The binder covers a patch of the target built from two helices and the loops beside them. Greasy side chains there offer somewhere to bury hydrophobic groups, while acidic and basic residues offer partners for charge. The target is a bacterial CoA-binding protein, and the sequence shown may be one domain of it. No experiment stands behind what follows: the structures and the binding effects are all computational predictions.

Target sequence: MPFANPPDSEIRSILSNPTTVAVIGCSDNLSRDSLKIAILLKSRGFRVIPVNPALKPGALMEALGERVYPDLASIPFPVEIVDVFRRPEFLPEIAEQAIAKGARILWGQLGVINLDAARRAQGAGLTVVMDRCPAIEYGRLF

Starting binder, a 66-residue minibinder: QRSERRRLRRALRELRREERREARMYERRFRNNPDGDEEGSTQFMKKMQELFVLRELIEEELRELQ

The two are predicted to dock like this:
């Protein structure tokens, strides 16, 4: 089956039910979209966990009230949504990490599209969203 | 009370229209320059936050008028 994003009702449902989201590639720089979107999600009630191996492990990211983790596996609690701010070629390995972590949703941000990763994650039972931005979806669907 | 509800609903429709316009403009700019438009992204996020706050205020007023 060719990949298609979930229907609008499902995207709205995801965004209406705040849970724990790990942001893969989350910057500590406010000028970067990865941090801006992370802050937006926190303002909507999500618990937002920054994941970035290039940042100092354990550093407090004050805007999120959370420590930085180097990878998904190191997060010591469940994560429901894996939100990806990485180049598309990294999505297959992130999908495997999301599956291993037991996430329910793999969400690729604008421009993050990888059909092999999407098929793999869907086959493991995850809901996959690609090439979508929560800020846009909040304006479009709410 | 009836005219106040109509005024608030009109304001809500205009605000939602503006939210959709902002979202479309931001997505279009991203597609044209994916490496970043930090100024435009910052302005978009600020505008959306402002619109979200205003929407919550209008919706609360409507709930109180029932």
């Amino acid at each position: 089956m060719p990949f298609a994003n979930p229907p609008d009702s499902e995207i709205r449902s995801i965004l209406s039910n705040p849970t724990t989201v790990a942001v893969i590639g989350c910057s500590d720089n406010l000028s970067r979209d990865s941090l801006k979107i992370a802050i937006l999600l926190k303002s909507r009630g999500f618990r937002v966990i920054p994941v970035n191996p290039a940042l100092k492990p354990g550093a407090l990211m004050e805007a999120l009230g959370e420590r930085v983790y180097p990878d998904l596996a190191s997060i010591p609690f469940p994560v429901e949504i894996v939100d990806v701010f990485r180049r598309p070629e990294f999505l297959p390995e992130i999908a495997e990490q999301a599956i291993a972590k037991g996430a329910r949703i793999l969400w690729g941000q604008l421009g993050v599209i990888n059909l092999d990763a999407a098929r793999r994650a869907q086959g493991a039972g995850l809901t996959v969203v690609m090439d979508r931005c929560p800020a846009i979806e909040y304006g479009r669907l709410f | 009370q009836r005219s106040e509800r109509r005024r608030l609903r009109r304001a809500l429709r205009e605000l939602r229209r503006e939210e959709r316009r902002e979202a479309r403009m931001y997505e279009r700019r991203f597609r044209n320059n994916p490496d970043g438009d930090e100024e435009g992204s910052t302005q978009f996020m600020k505008k959306m936050q402002e619109l979200f706050v205003l929407r919550e205020l209008i919706e609360e007023e409507l709930r109180e008028l029932q």

On the target, the first helix contributes Asp33, Lys36, Ile37, Ile39, Leu40 and Arg44, and the second contributes Ala135, Ile136, Tyr138, Gly139 and Arg140. Ser31, Leu110, Gly111, Asp131, Cys133 and Phe142 lie in loops. The binder meets them with two helices of its own and the loop between. On its helix 1, Tyr26 hydrogen-bonds to target Asp33, Phe30 packs on Leu110, and Arg31 forms a salt bridge with Asp131. On its helix 2, Phe44, Met45 and Phe52 supply greasy contacts, while Glu56 pairs with target Arg44.

Each mutant below is compared with the incumbent, the best design so far. An edit is carried forward only when its mutant replaces the incumbent.

## Mutant 1: E56D

This edit shortens an acidic side chain on binder helix 2. It is predicted to be advantageous, and the mutant becomes the incumbent. Glu56 forms a salt bridge with target Arg44, and Asp56 forms the same one. Keeping the negative charge plausibly preserves that pairing, but the contacts do not show why the shorter side chain should do better.

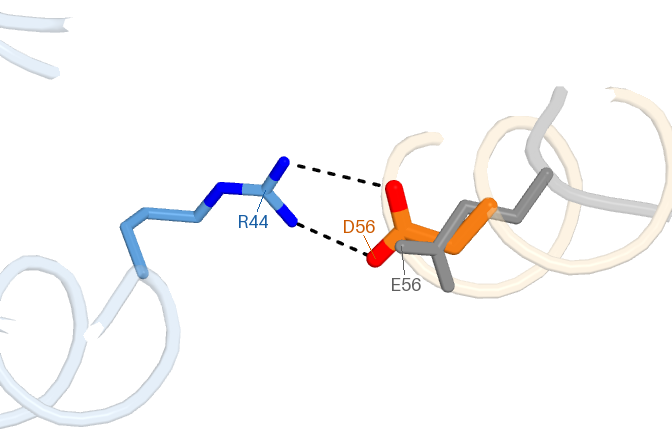
Close-up of E56D, with the old side chain in gray, the new one in orange and target Arg44 in blue. Throughout, dashed lines are the polar contacts of just the one model drawn; only those that persist from model to model count as bonds in the text.

## Mutant 2: E19I + R31A + F44H

Two edits fall on binder helix 1 and one on helix 2. Together they make a poorer predicted binder, so the incumbent stays. In the incumbent, Glu19 packs on target Gly139, Arg31 pairs with Asp131, and Phe44 packs on Ala135 and Ile136. The mutant's own placement is too uncertain to read new contacts from. Losing the positive charge at 31 may contribute, since alanine cannot pair with an aspartate, but this mutant cannot separate the three edits.

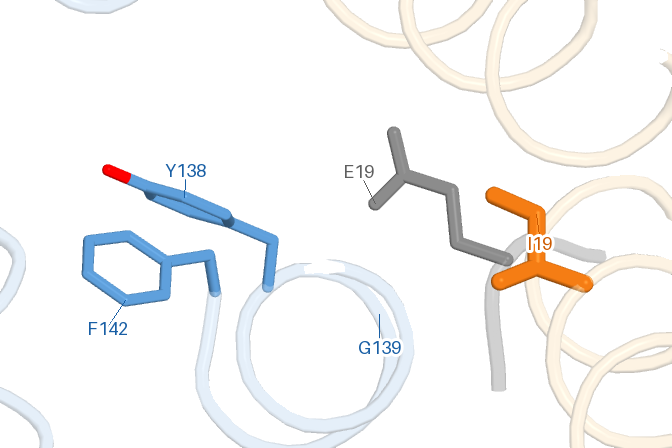
Close-up of E19I, with target Tyr138, Gly139 and Phe142.

## Mutant 3: R20Q + F30R + R31K

All three edits sit on binder helix 1. The predicted effect is strongly negative, and none is kept. Before the change, Arg20 packs on target Arg140, Phe30 lies against Leu110 and Gly111, and Arg31 holds its salt bridge with Asp131. The model gives no dependable placement for the mutant. One likely factor is F30R, which puts a charge where a greasy ring met Leu110. Lysine keeps the positive charge at 31, yet its effect cannot be isolated here.

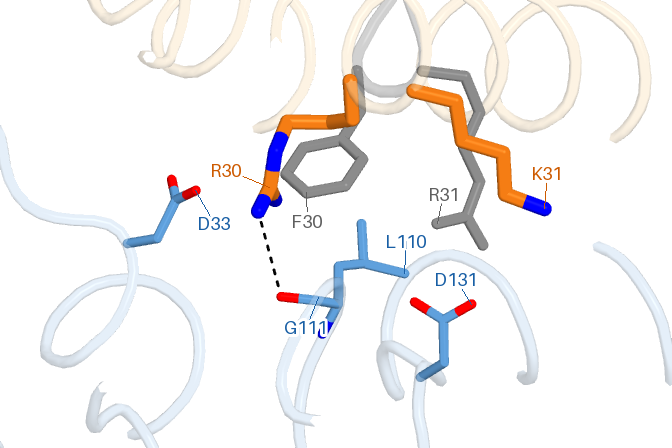
Close-up of F30R and R31K, with target Asp33, Leu110, Gly111 and Asp131.

## Mutant 4: E27R

Here a single edit on binder helix 1 swaps an acidic side chain for a basic one. It is predicted to be damaging, and the incumbent is unchanged. Glu27 packs on target Ile136. Where Arg27 would settle is not predicted reliably, so its contacts are unknown. A longer, positively charged side chain may suit the neighborhood of Ile136 poorly, at least in this version of the binder.

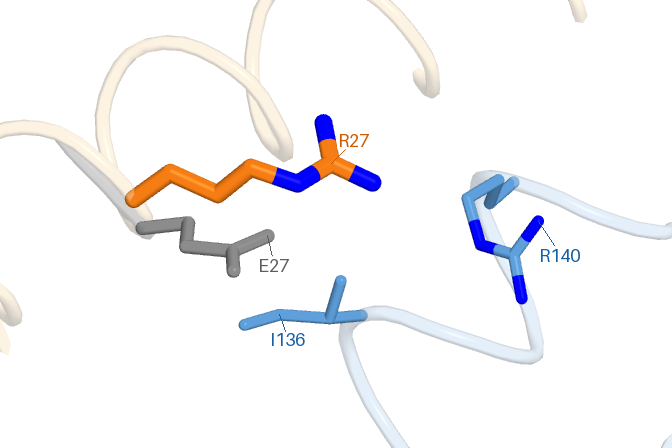
Close-up of E27R, the mutant laid onto the earlier design's pose, with target Ile136 and Arg140.

## Mutant 5: R31A

Position 31 on binder helix 1 returns, this time alone. R31A is predicted to be severely damaging and is not carried forward. Arg31 makes a salt bridge with target Asp131. Alanine has no charge to offer, which probably accounts for much of the loss, although the mutant's pose is again too doubtful to show what replaces the contact. With no other edit present, the predicted effect belongs to this substitution.

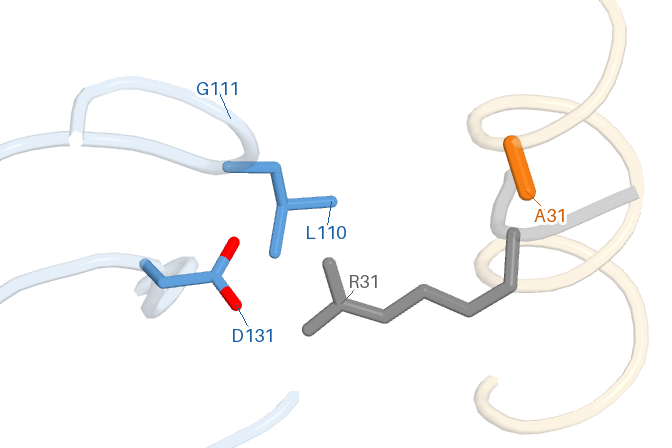
Close-up of R31A, with target Leu110, Gly111 and Asp131.

## Mutant 6: F44H

This edit replaces a greasy aromatic residue on binder helix 2 with a smaller, more polar one. The result is a better predicted binder, and it takes over as the incumbent. Phe44 packs on target Ala135 and Ile136, whereas His44 has no lasting contact with the target. Elsewhere, the binder's Met48 now packs on Ala135, and Tyr26 gains packing on Asp33 and Leu110. Some contacts go: Arg16 with Phe142, Glu19 with Gly139, and the hydrogen bond from Ser41 to Asp33. Perhaps the smaller side chain leaves room for Met48, but that is only an inference.

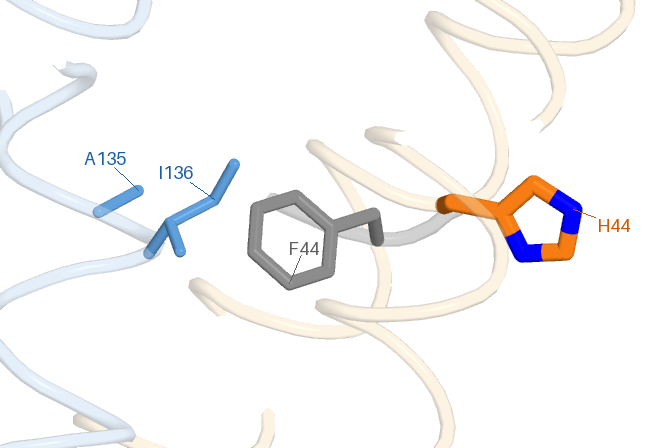
Close-up of F44H, with target Ala135 and Ile136.

## Mutant 7: A23G + E27R + M45L

The first two edits are on binder helix 1 and the third is on helix 2. As a set they are predicted to be highly advantageous, and all three are carried forward. Ala23 packs on target Ile136, while Gly23 has only a faint contact there. Arg27 gives up Glu27's packing on Ile136 and comes near the like-charged Arg132. Leu45 keeps Met45's packing on Lys36 and Ile37, adds Asp33 and drops Ala135. Around them, Tyr26 reaches Cys133, Thr42 hydrogen-bonds to Asp33, and Met48 extends to Ile136.

Leucine's greasy side chain plausibly suits Ile37, but no single edit can take the credit. E27R alone was predicted to be damaging in an earlier incumbent that still had Phe44, so its effect may depend on its surroundings.

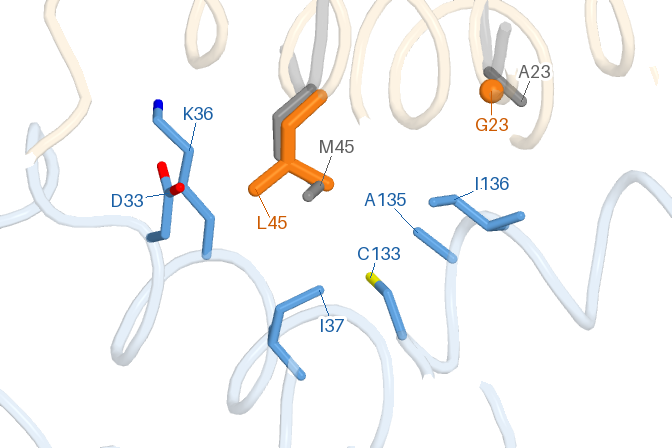
Close-up of M45L and A23G, with target Asp33, Lys36, Ile37, Cys133, Ala135 and Ile136.

## Mutant 8: D37G + E39H + Q49M

Two edits lie in the binder's loop and one on its helix 2. The predicted effect is positive, and the trio joins the incumbent. Neither loop position has a steady target contact before or after. Gln49 packs on target Lys36 and hydrogen-bonds to its backbone; Met49 gives up that bond and packs on Lys36, Ile39 and Leu40. Nearby, Glu38 now packs on Ser31 and Thr42 on Asp33, while Arg27 is no longer close to Arg132. A greasy side chain facing Ile39 and Leu40 is a reasonable explanation, though the loop edits may matter too.

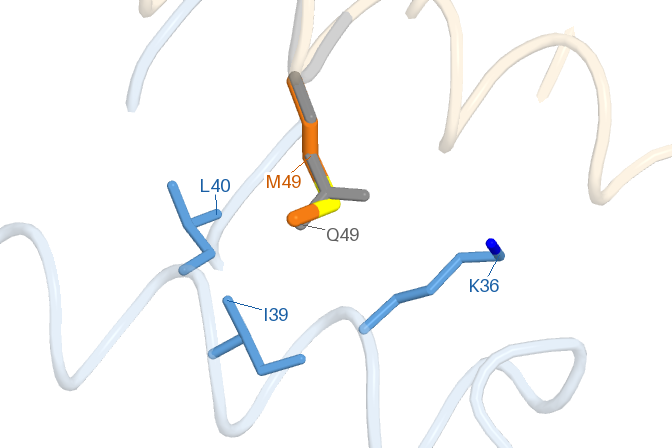
Close-up of Q49M, with target Lys36, Ile39 and Leu40.

## Mutant 9: S41Y + K47R + F52Y

All of these edits are on binder helix 2. The combination is a far poorer predicted binder, and the incumbent remains. Tyr41 only grazes target Asp33, and position 47 lacks a steady contact either way. Phe52 packs on Leu40, Ala135, Tyr138 and Gly139. Tyr52 retains all of these except Leu40 and adds hydrogen bonds to the backbone of Ala135 and Gly139. The added polarity may suit this greasy site badly, but the contacts alone do not explain so large a drop, and the edits are not separated.

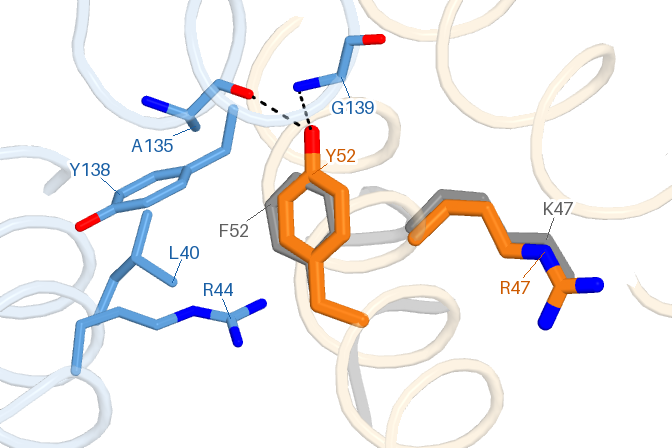
Close-up of F52Y and K47R, with target Leu40, Arg44, Ala135, Tyr138 and Gly139.

## Mutant 10: F52E

Position 52 on binder helix 2 now changes by itself, from a greasy ring to an acid. The edit is predicted to be severely damaging and is dropped. Glu52 gains a salt bridge with target Arg44 but loses all of Phe52's packing. The whole pose shifts as well: Arg31 loses its salt bridge with Asp131, Glu38 leaves Ser31, and Thr42's hydrogen bond to Asp33 gives way to one from its backbone. The new charge pair probably does not repay the lost greasy contact, particularly as the incumbent's Asp56 already pairs with Arg44.

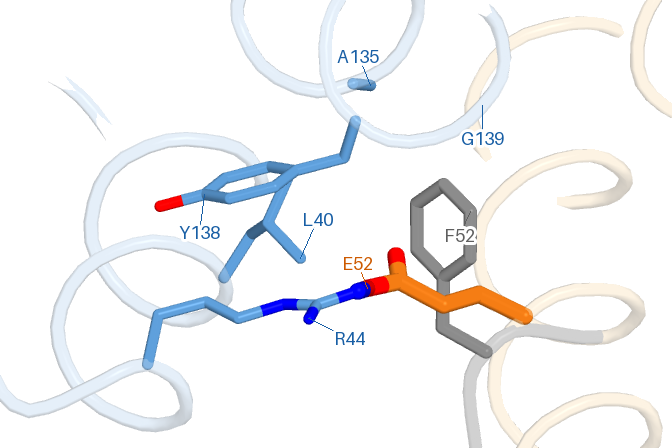
Close-up of F52E, with target Leu40, Arg44, Ala135, Tyr138 and Gly139.

## Mutant 11: S41Y + K46A + F52Y

Once more the edits all fall on binder helix 2, with K46A alongside two seen before. The predicted effect is strongly negative, leaving the incumbent in place. Tyr41 and Ala46 make only marginal contact, with target Asp33 and Lys36 respectively. Tyr52 again trades packing on Leu40 for hydrogen bonds to the backbone of Ala135 and Gly139. Glu38 and Thr42 lose their packing on Ser31 and Asp33, and Arg27 comes close to Arg132. Tyrosine's polarity at 52 remains a possible cause, but S41Y accompanies it both times.

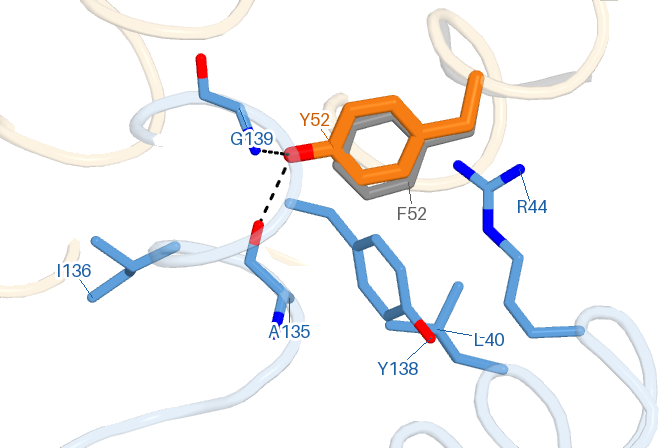
Close-up of F52Y, with target Leu40, Arg44, Ala135, Ile136, Tyr138 and Gly139.

## Mutant 12: R31A + D35N + G36P

One edit is on binder helix 1 and two are in the loop that follows. This mutant is a far poorer predicted binder and is set aside. Ala31 loses the salt bridge with target Asp131. In the loop, Asn35 just touches Arg87, and Pro36 gains packing on Gly111 and Val112. Losses also appear at Glu38, Thr42 and Met49, the last giving up Ile39. The missing charge at 31 is the likeliest reason, given the predicted effect of R31A alone in an earlier incumbent; the loop edits remain untested by themselves.

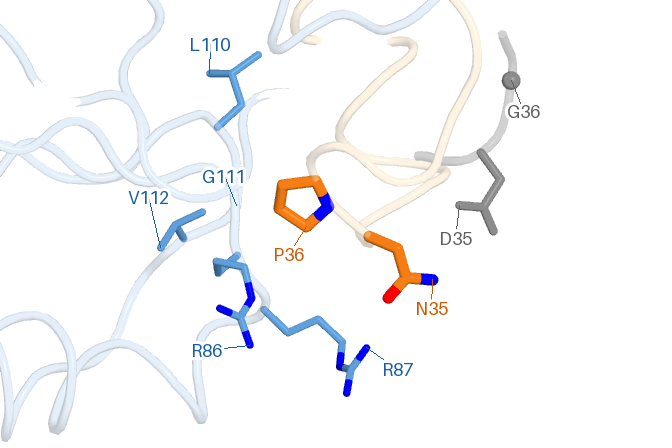
Close-up of G36P and D35N, the old binder laid onto the new pose, with target Arg86, Arg87, Leu110, Gly111 and Val112.

## Mutant 13: F30N

This single edit exchanges a greasy ring on binder helix 1 for a small polar side chain. It is predicted to be damaging, so Phe30 stays. Both Phe30 and Asn30 pack on target Leu110, but the pose shifts. Arg31 loses its salt bridge with Asp131, while Glu38 and Thr42 lose their packing on Ser31 and Asp33. Arg20 gains packing on Arg140, and Arg27 moves near Arg132. Polar asparagine is probably a weaker match for greasy Leu110.

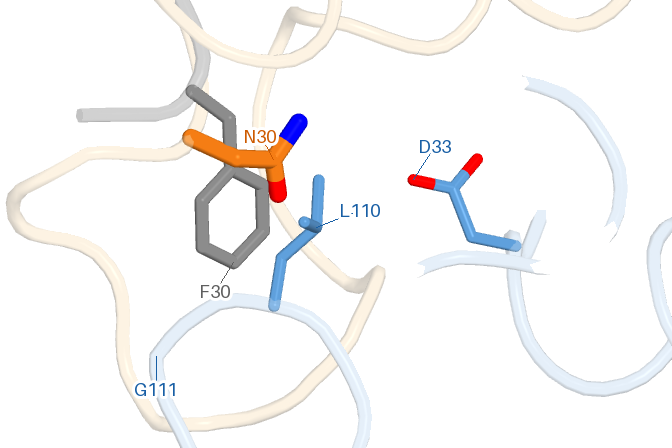
Close-up of F30N, with target Asp33, Leu110 and Gly111.

## Mutant 14: F30L + R31W + F52M

Here two neighbors on binder helix 1 change along with position 52 on helix 2. The outcome is a poorer predicted binder, and the incumbent holds. Leu30 keeps the packing on target Leu110. Trp31 finds no steady contact, so the salt bridge with Asp131 is gone. Met52 still packs on Leu40 and Tyr138 but gives up Ala135 and Gly139. Arg27 packs on Leu110, yet also sits near Arg132. Tryptophan's lack of charge offers one plausible reason, though the share of each edit is unknown.

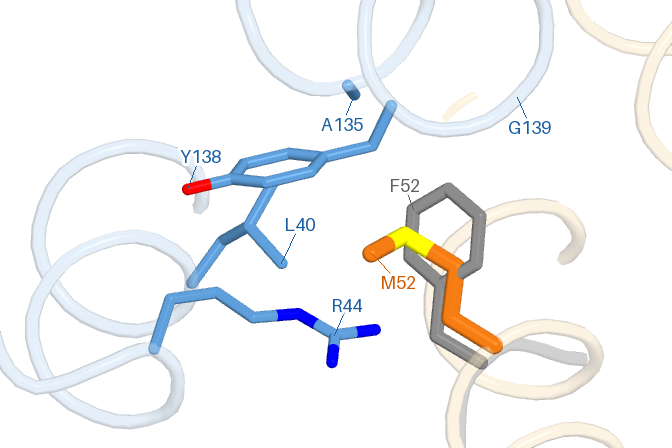
Close-up of F52M, with target Leu40, Arg44, Ala135, Tyr138 and Gly139.

## Mutant 15: M48R + F52W + R55S

Binder helix 2 takes all three edits. They are predicted to be severely damaging together, and none is retained. In the incumbent, Met48 packs on target Ala135 and Ile136, Phe52 fills its usual greasy site, and Arg55 hydrogen-bonds to the backbone of Phe142. No reliable arrangement emerges for the mutant. Putting a charge at 48, against greasy Ala135 and Ile136, may be part of the problem, but the edits cannot be told apart.

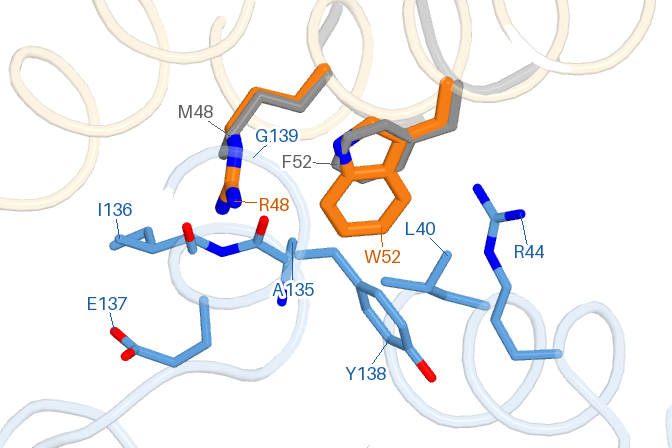
Close-up of F52W and M48R, the mutant laid onto the earlier design's pose, with target Leu40, Arg44, Ala135, Ile136, Glu137, Tyr138 and Gly139.

## Mutant 16: T42S

The edit trims one methyl group from a side chain on binder helix 2. It is predicted to be tolerated, with essentially no change, and the incumbent keeps Thr42. Both residues hydrogen-bond to target Asp33; Ser42 loses the packing on Asp33 and Lys36. The shared hydroxyl group probably explains the similar result.

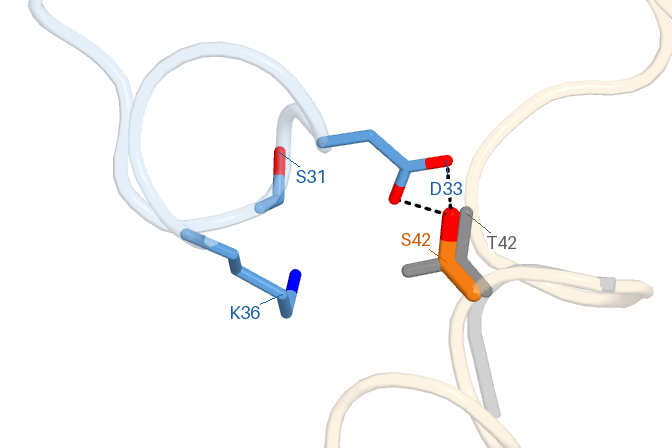
Close-up of T42S, with target Ser31, Asp33 and Lys36.

## The final design

The best design overall is the incumbent from mutant 8. It combines E56D, F44H, A23G, E27R, M45L, D37G, E39H and Q49M, and is a far better predicted binder than the start.

Final binder: QRSERRRLRRALRELRREERREGRMYRRRFRNNPDGGEHGSTQHLKKMMELFVLRDLIEEELRELQ

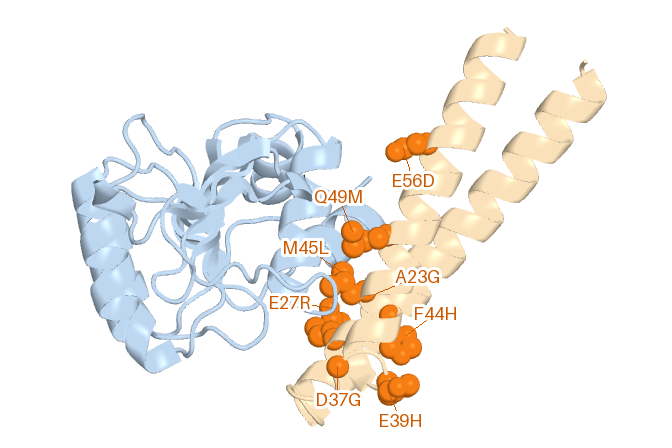
The whole final complex, with the target in pale blue, the binder in pale orange and the side chains that differ from the start as orange spheres.

## What this target wants from a binder

The predictions favor a greasy core framed by a few well-placed charges. At position 52, phenylalanine is preferred over every replacement tried. Glutamate alone is strongly disfavored; tyrosine, methionine and tryptophan also fare worse, but always alongside other edits. Leu45, Met48 and Met49 supply further greasy contacts along the target's two helices, though their individual contributions were never isolated. Position 44, by contrast, favors histidine over phenylalanine.

On binder helix 1, Arg31 is the clearest charged requirement: losing its pairing with target Asp131 is costly in the predictions. Lysine there was tried only in company, so it remains an open question. Phe30 is favored over asparagine against Leu110, and Tyr26, never changed, links Asp33 to the greasy residues nearby. On helix 2, an acid at 56 suits Arg44, with aspartate preferred to glutamate, and a small hydroxyl side chain at 42 suits Asp33. Arg55 offers a hydrogen bond to the backbone of Phe142, but its worth was not tested alone.

The predictions advise against removing the charge at 31 or placing an acid at 52, even one that gains a salt bridge. Arginine at 27 calls for caution: it looks damaging alone in an early design, yet belongs to a later set that is strongly favored.